# A two-helix minibinder against a PIN domain from Olsenella

The surface covered by this binder was a largely helical face of a PIN domain-containing protein from Olsenella. It combined nonpolar side chains, including tyrosine, phenylalanine and several alanines, with polar and charged residues and a few short stretches of loop.

Target sequence: MQRPSRLLLDTNVWINNYLGSRPGHDAARDFITFALERELELYFSISSAADIFYLLKTEFKICSRRADGGLTESAALAATNAAWACVRNMRQLAMPVGLDASDCWYADKLQVVHPDFEDDLIMAAAQRIHASYLVTEDKALIQNAVVPCASPDRLLSLLQALEA

Starting binder, 67 residues: DDDDDELEQVVASLQQLIQELREQYRRRSESGDSDDDDADEILLMIAELRQLIDMMENQHILAKRRR

The predicted pose of the binder on its target:
């Protein structure tokens, strides 16, 4: 097996990296750290970027509201700026995969294999860049994907075994 | 360099959210409210954000080596 080089991480793996309370946080952090140590190329799809931003912003605003019982304008701004900062950090660590008109057409074909439009867009992006792996926690996507696909923990184990 | 300046801006944004949470914790402590779950949650969020900053700084060092 050739050493994998291009790794497209799905929306939830990126979110898990940035939110320490999520169950998948350690796996995402450890995988990204391993990939950076081994100079593997990390990617994100532009189709994920908006979802990542809005989920992080929502989480940071929820934390502020519960802590205060209400949400001030300064707390809302700080939460929003933290979400911008996380997306900026992701752009420093990883390369974007742009959207292409063919992605929608391919997602229509992928619907019969995996009926989830957002996942199908990410699969199309992974195929177009010839990703070595699409990395996700979604068991249905792992099962249905038309590209090599694994969870962060599973792929980390495989890569470490290859180095042994 | 420009990448270090960008990380500094990212860290500053996260530190500003930490400061907002610290102010909220201070106000709850001054009110004498014994809602321990909310106070504990503020401290957990602050710790989480500090750990995120540490993670970002470590990953930045590793990403710079790649270049």
């Amino acid at each position: 097996m050739q050493r994998p080089s291009r790794l497209l991480l799905d929306t939830n793996v990126w979110i898990n990296n940035y939110l320490g309370s999520r169950p998948g946080h350690d796996a995402a952090r450890d995988f990204i750290t391993f990939a950076l140590e081994r100079e593997l190329e990390l990617y994100f799809s532009i189709s994920s970027a908006a979802d990542i931003f809005y989920l992080l912003k929502t989480e940071f605003k929820i934390c502020s509201r519960r802590a205060d019982g209400g949400l001030t304008e300064s707390a809302a701004l700080a939460a929003t700026n933290a979400a911008w900062a996380c997306v900026r950090n992701m752009r420093q660590l990883a390369m974007p995969v742009g959207l292409d008109a063919s992605d929608c057409w391919y997602a229509d074909k992928l619907q019969v294999v995996h009926p989830d439009f957002e996942d199908d867009l990410i699969m199309a992006a992974a195929q177009r860049i010839h990703a070595s792996y699409l990395v996700t926690e979604d068991k249905a996507l792992i099962q249905n994907a038309v590209v090599p696909c694994a969870s962060p923990d599973r792929l980390l184990s495989l890569l470490q075994a290859l180095e042994a | 360099d420009d990448d270090d300046d960008e990380l500094e801006q990212v860290v500053a944004s996260l530190q500003q959210l930490i400061q907002e949470l610290r102010e909220q914790y201070r106000r709850r402590s001054e009110s004498g409210d014994s809602d321990d779950d909310d106070a504990d949650e503020i401290l957990l969020m602050i710790a989480e954000l500090r750990q995120l900053i540490d993670m970002m700084e470590n990953q930045h060092i590793l990403a710079k080596r790649r270049r």

The binder laid two helices across this face. The first ran along the target helix bearing Ala78, Ala82 and Ala85, while the second passed target Cys63 and Tyr18 on its way to Leu36 and Leu93. All structures and effects described here came from computed assessments of the interface, not from experiments.

Each mutant was made from the best design so far and compared with it. Changes such as A63G always refer to the binder.

## The edge and middle of the binding face

The first mutant carried A63G. Binder Ala63, late in the second helix, only grazed target Leu36 and Leu93. The mutant was predicted to bind worse than the starting design and was dropped. Gly63 made no lasting contact with the target. Glycine lacks alanine's methyl group and favors a helix less, so both a small loss of packing and a looser helix may have contributed.

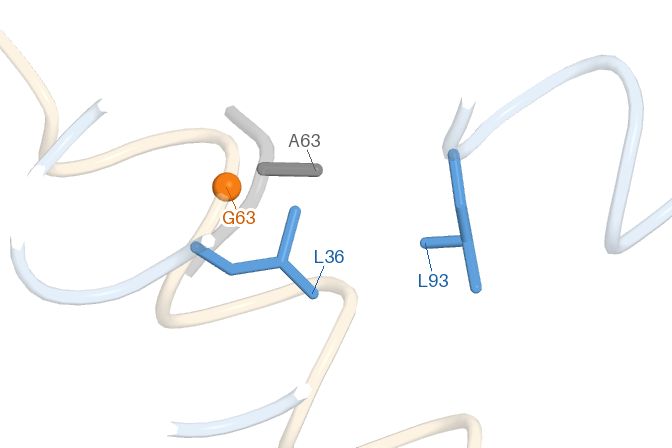
A63G beside target Leu36 and Leu93, with the old side chain in gray, the new one in orange and target residues in blue. In every panel, a dashed line is a polar contact in that particular model; only those that persist from model to model count as bonds in the text.

E20M/M55H altered both helices. Binder Glu20 had hydrogen-bonded to target Ser74 and rested against Ser74 and Ala75, while binder Met55 lay against target Asn17 and Arg29. This mutant scored far below the starting design, and it could not be placed reliably on the target. Methionine cannot reproduce glutamate's hydrogen bonding, and histidine is stiffer than methionine, but the loss could not be assigned to either change alone.

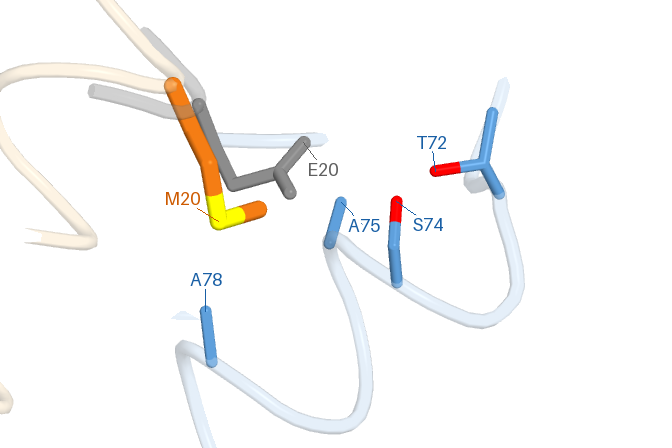
E20M, with the mutant laid onto the earlier design's pose, near target Thr72, Ser74, Ala75 and Ala78.

L14A shortened a leucine in the first helix that sat against target Ala82. The change was predicted to be harmful. Ala14 no longer reached the target, and new contacts elsewhere, from binder Met55 to target Tyr18 and from binder Gln59 to target Asn17, did not compensate. Because an alanine on the target projects so little, the binder probably had to supply the bulk that closed the space between the helices.

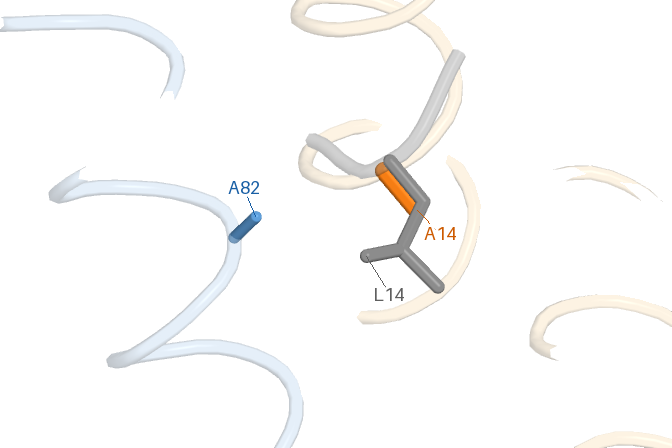
L14A opposite target Ala82.

## Along the second helix

D38E added a methylene group to binder Asp38, which lay at the start of the second helix and brushed target Arg66. The mutant ranked higher and became the best design so far. Glu38 made only a glancing contact with target Ala67, and the backbone of the distant binder Asp3 gained a hydrogen bond to target Gln92. These contacts did not clearly explain the gain. Glutamate generally suits a helix better than aspartate does, which may have helped.

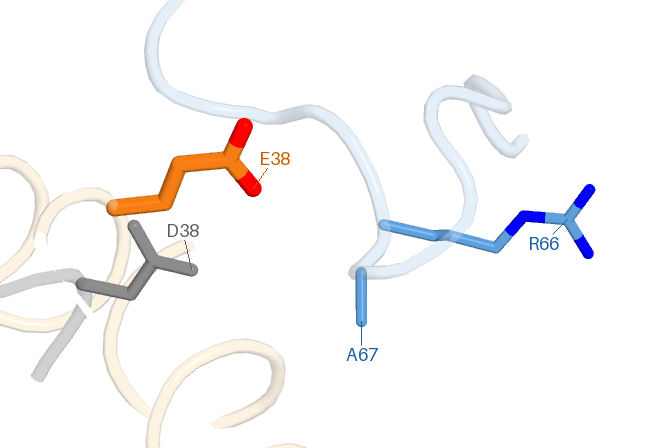
D38E near target Arg66 and Ala67.

Q59K, made with Glu38 in place, replaced a glutamine that hydrogen-bonded to target Thr33 and nestled against Leu36 and Leu93. Predicted binding was far worse, and no dependable bound arrangement emerged. Lysine would have brought a positive charge next to two leucines and close to target Arg29. The cost of partly burying that charge was a likely cause.

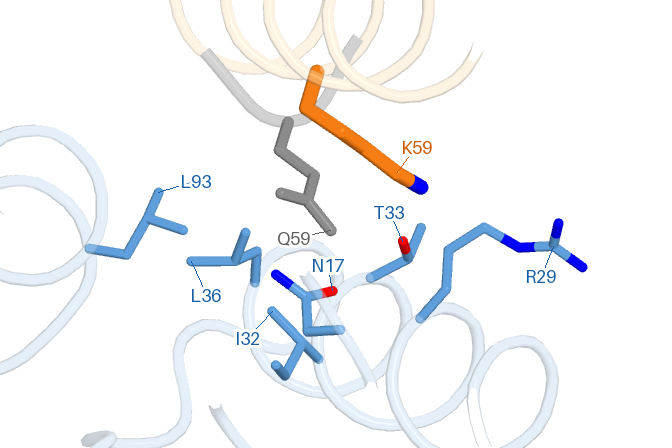
Q59K, with the mutant laid onto the earlier design's pose, among target Arg29, Thr33, Leu36 and Leu93.

In L52I, the binder leucine that leaned on target Tyr18 was exchanged for its isomer. The mutant scored below the best design so far. Ile52 still touched Tyr18, so the loss was not simply a missing contact. Isoleucine branches nearer the backbone, and it may have fitted the aromatic ring less well despite having the same size and nonpolar character.

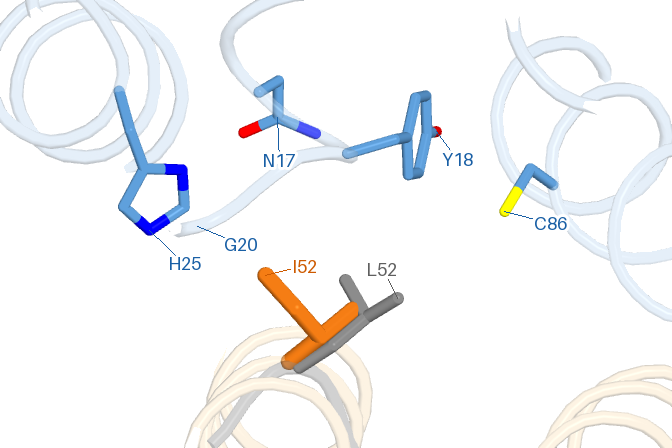
L52I beside target Tyr18, with Asn17, Gly20, His25 and Cys86 also drawn.

Q51D put an acidic residue in place of binder Gln51, which had no persistent partner on the target. The mutant was predicted to bind better, and Asp51 was carried forward together with Glu38. Asp51 did not touch the target either. Elsewhere, a salt bridge between binder Glu41 and target Arg66, also seen in the starting design, reappeared. Any benefit was presumably indirect, perhaps through the binder's charge or a small adjustment in how the helix sat.

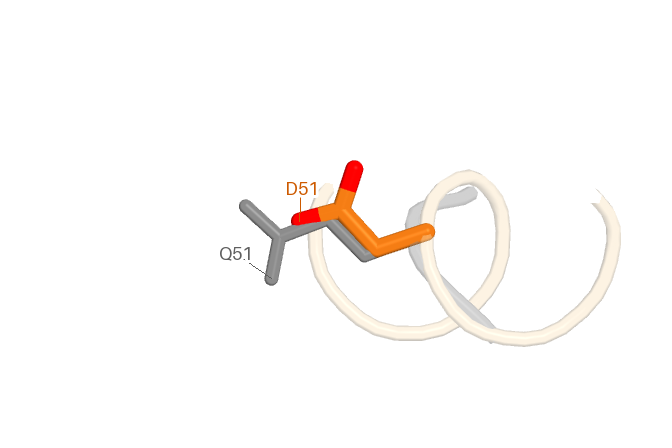
Q51D, with no target residue close enough to be drawn.

L52F returned to the leucine facing target Tyr18, this time with an aromatic ring. It ranked far lower than the best design so far, and the position of the binder became uncertain. The larger, more rigid side chain may have crowded the site. Taken with L52I, the result suggested that this position needed the particular shape of leucine as well as a nonpolar surface.

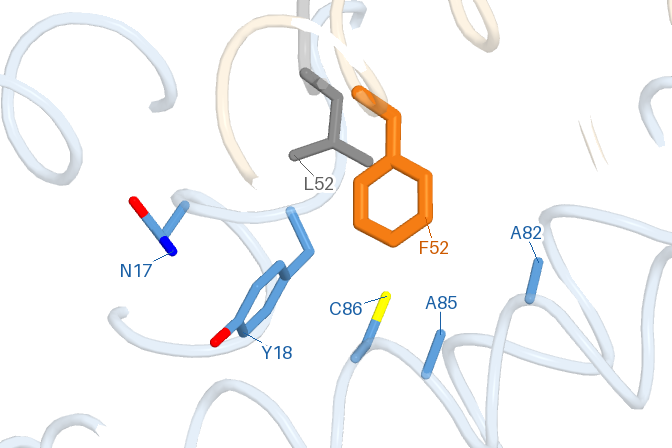
L52F amid target Asn17, Tyr18, Ala82, Ala85 and Cys86.

## The rim and the center

R66M removed a positive charge near the binder's C-terminus, where binder Arg66 lay along target Glu39 and hydrogen-bonded to the backbone of Leu40. The change was predicted to be harmless but brought no gain, and it was not kept. Met66 preserved the contact with Glu39 without the hydrogen bond. Elsewhere, binder Leu17 reached target Ala79 and binder Glu48 bonded to the backbone of target Ser21, while binder Gln24 left target Asp68. A long, uncharged side chain apparently sufficed at this edge.

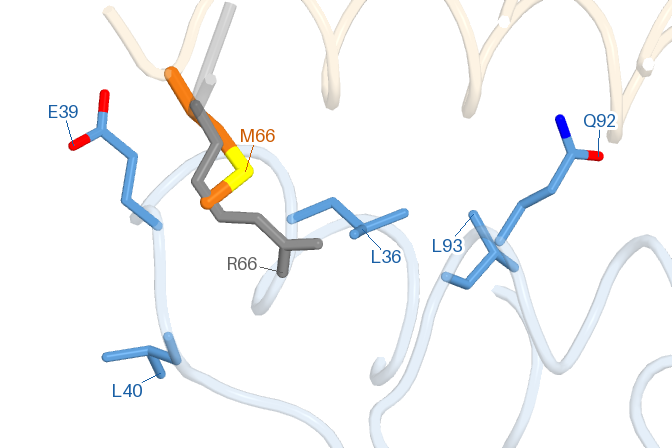
R66M near target Leu36, Glu39, Leu40, Gln92 and Leu93.

M56S put a small polar residue in place of a methionine that fitted among target Tyr18, Cys86 and Asn89. The mutant was predicted to bind far worse. Ser56 managed only a faint contact with Asn89. Binder Leu21 gained a contact with target Cys63, but the Glu41 salt bridge and the contact between binder Gln24 and target Asp68 were lost. Serine probably left a hollow in the middle of the interface that the long, flexible methionine had filled.

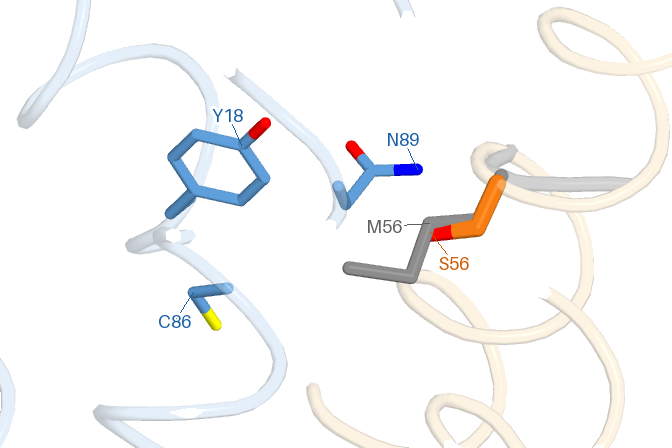
M56S facing target Tyr18, Cys86 and Asn89.

Q9D introduced a negative charge in the first helix, where binder Gln9 just skimmed target Arg88. This mutant ranked level with the best design so far and was set aside. Asp9 formed no stable contact with the target. An opposite charge near an arginine was not enough to create a salt bridge, perhaps because aspartate was too short or too exposed to water.

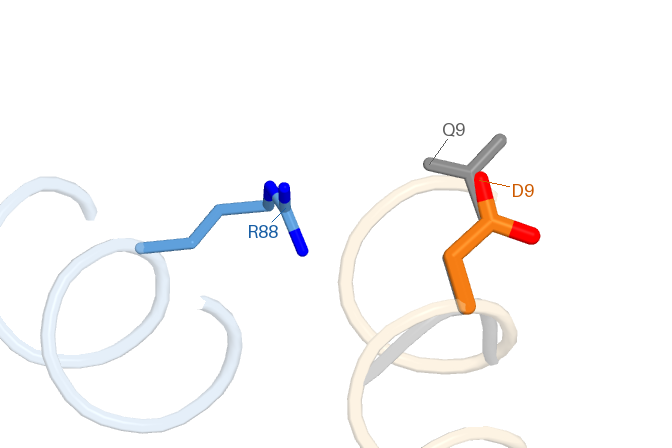
Q9D near target Arg88.

L17R replaced a leucine of the first helix that touched target Phe60, Ala78 and Ala82. The change was predicted to be very harmful. Arg17 hydrogen-bonded to target Ser64 and still met Ala78, but it gave up Phe60 and Ala82. Binder Glu20 also lost its packing against target Ser74 and Ala75, although binder Met55 gained a contact with target Tyr18. The new hydrogen bond seemed a poor trade for covering a nonpolar patch.

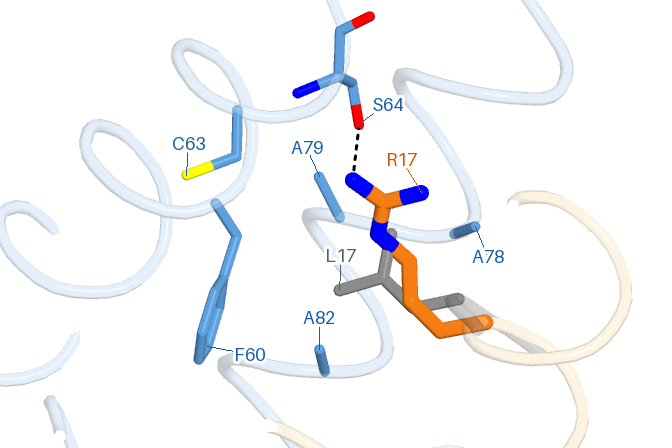
L17R among target Phe60, Ser64, Ala78 and Ala82.

D3H lay near the binder's N-terminus, where the backbone of Asp3 hydrogen-bonded to target Gln92. The mutant scored about the same as the best design so far, so Asp3 stayed. His3 touched Gln92 only lightly. A bond at the end of a helix, where fraying is common, probably contributed little.

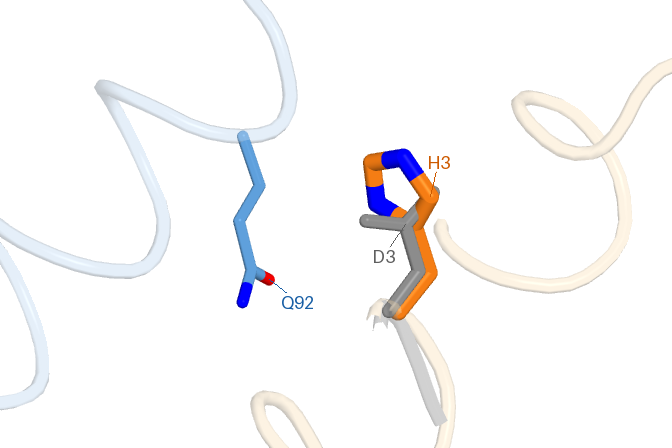
D3H beside target Gln92.

E48S shortened a glutamate of the second helix that rested on Ser21 in a target loop. The mutant ranked lower. Ser48 formed a hydrogen bond to the backbone of target Gly20, and binder Leu17 and Leu21 gained contacts. However, the Glu41 salt bridge disappeared, as did the contacts of binder Gln24 with target Asp68 and binder Ile42 with target Ala67. The shorter side chain may have let the binder settle differently, at the expense of its hold on that second loop.

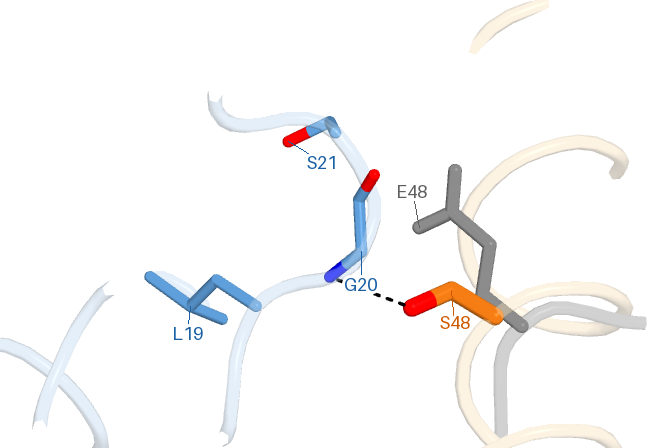
E48S next to target Leu19, Gly20 and Ser21.

## Around target Phe60 and Asn17

L17F/M55Q changed one residue in each helix. Binder Leu17 had touched target Phe60, Ala78 and Ala82, and binder Met55 had lain against target Asn17 and Arg29. The double mutant scored above the best design so far and took its place, retaining Glu38 and Asp51.

Phe17 kept the leucine's partners and added target Ala79, while Gln55 hydrogen-bonded to target Asn17 and stayed against Arg29. Binder Glu20 also reached target Ala78, Met45 reached target Phe60, and Glu48 bonded to the backbone of target Ser21. A broad ring plausibly suited the flat, alanine-rich patch, and an amide the polar one. Neither change was tested alone, so the credit belonged to the pair.

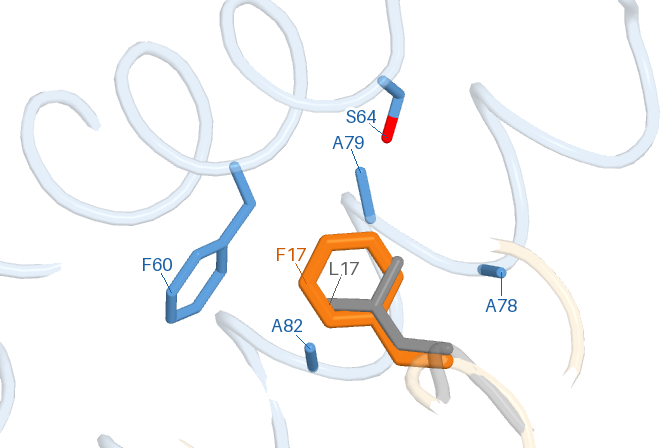
L17F among target Phe60, Ser64, Ala78, Ala79 and Ala82.

Q59W placed a large aromatic residue where binder Gln59 bonded to target Thr33 and touched Leu36 and Leu93. The mutant was predicted to bind about as well as before and was not adopted. Trp59 kept those interactions and spread onto target Asn17, Arg29 and Ile32. Binder Gln55 switched its hydrogen bond from Asn17 to Thr33, and binder Glu6 replaced Asp3 as the partner of target Gln92. The site evidently had room, which pointed to charge rather than size as the trouble with lysine. It also showed that more contact need not improve a prediction.

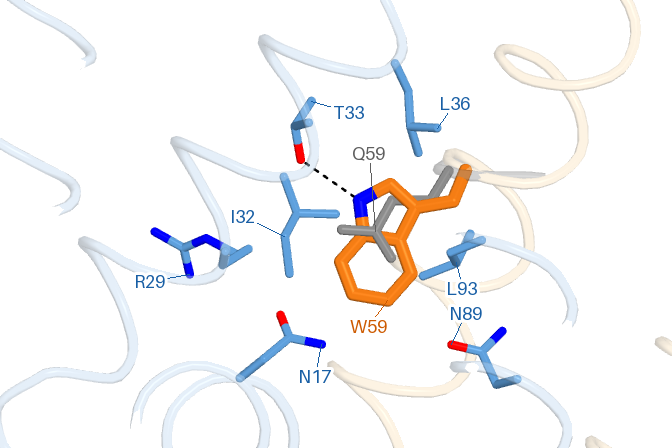
Q59W surrounded by target Asn17, Arg29, Ile32, Thr33, Leu36 and Leu93.

L14A/F17K changed neighboring turns of the first helix, where binder Leu14 met target Ala82 and binder Phe17 covered target Phe60, Ala78, Ala79 and Ala82. This mutant ranked far lower. Neither new residue held a contact with the target, and the binder shifted. Binder Glu20 lost its bond to target Ser74 and its packing on Ala75 and Ala78, while Gln55 and Gln59 formed new bonds to target Asn17 and Glu38 settled against target Ala67. The result agreed with the earlier L14A and L17R mutants, although the separate cost of the lysine remained unknown.

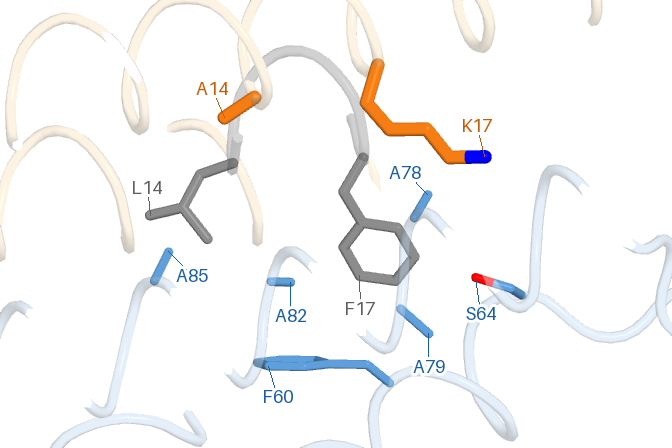
F17K and L14A opposite target Phe60, Ala78, Ala79, Ala82 and Ala85.

## The interface as a whole

The best design overall carried L17F/D38E/Q51D/M55Q. It was predicted to bind far better than the starting design, and its interface was modelled with confidence.

Final sequence: DDDDDELEQVVASLQQFIQELREQYRRRSESGDSDDDEADEILLMIAELRDLIDQMENQHILAKRRR

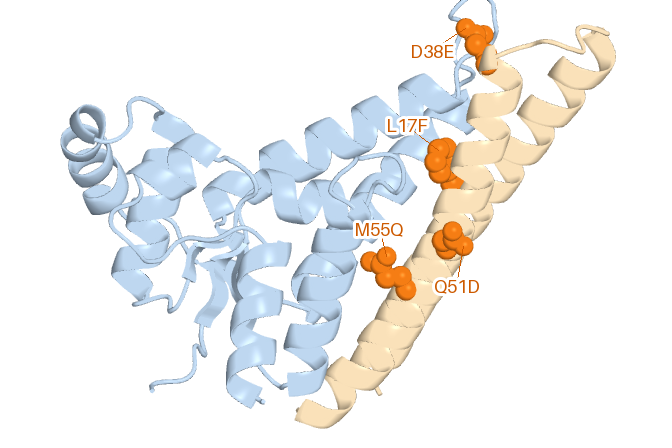
The final complex, with the target in pale blue, the binder in pale orange and the side chains that differ from the start as orange spheres.

The predictions favored a nonpolar center supplied by both binder helices. The first needed leucine's reach at position 14 and a large nonpolar residue at 17, covering target Phe60 and the alanines from Ala78 to Ala82. The second needed leucine at 52 against target Tyr18 and a long side chain such as methionine at 56, among Tyr18, Cys86 and Asn89.

Around that center, the favored design used polar side chains: Glu20 at target Ser74, Glu48 at Ser21, Gln55 at Asn17 and Gln59 at Thr33. Phe17 and Gln55 were supported as a pair, and position 59 accepted tryptophan as well. Glu38 and Asp51 were preferred despite little or no direct contact, while positions 3, 9 and 66 tolerated the changes tried.

The predictions argued against a positive charge at 17 or 59, small residues at 14, 48 or 56, isoleucine or phenylalanine at 52, glycine at 63, and the combination of Met20 with His55.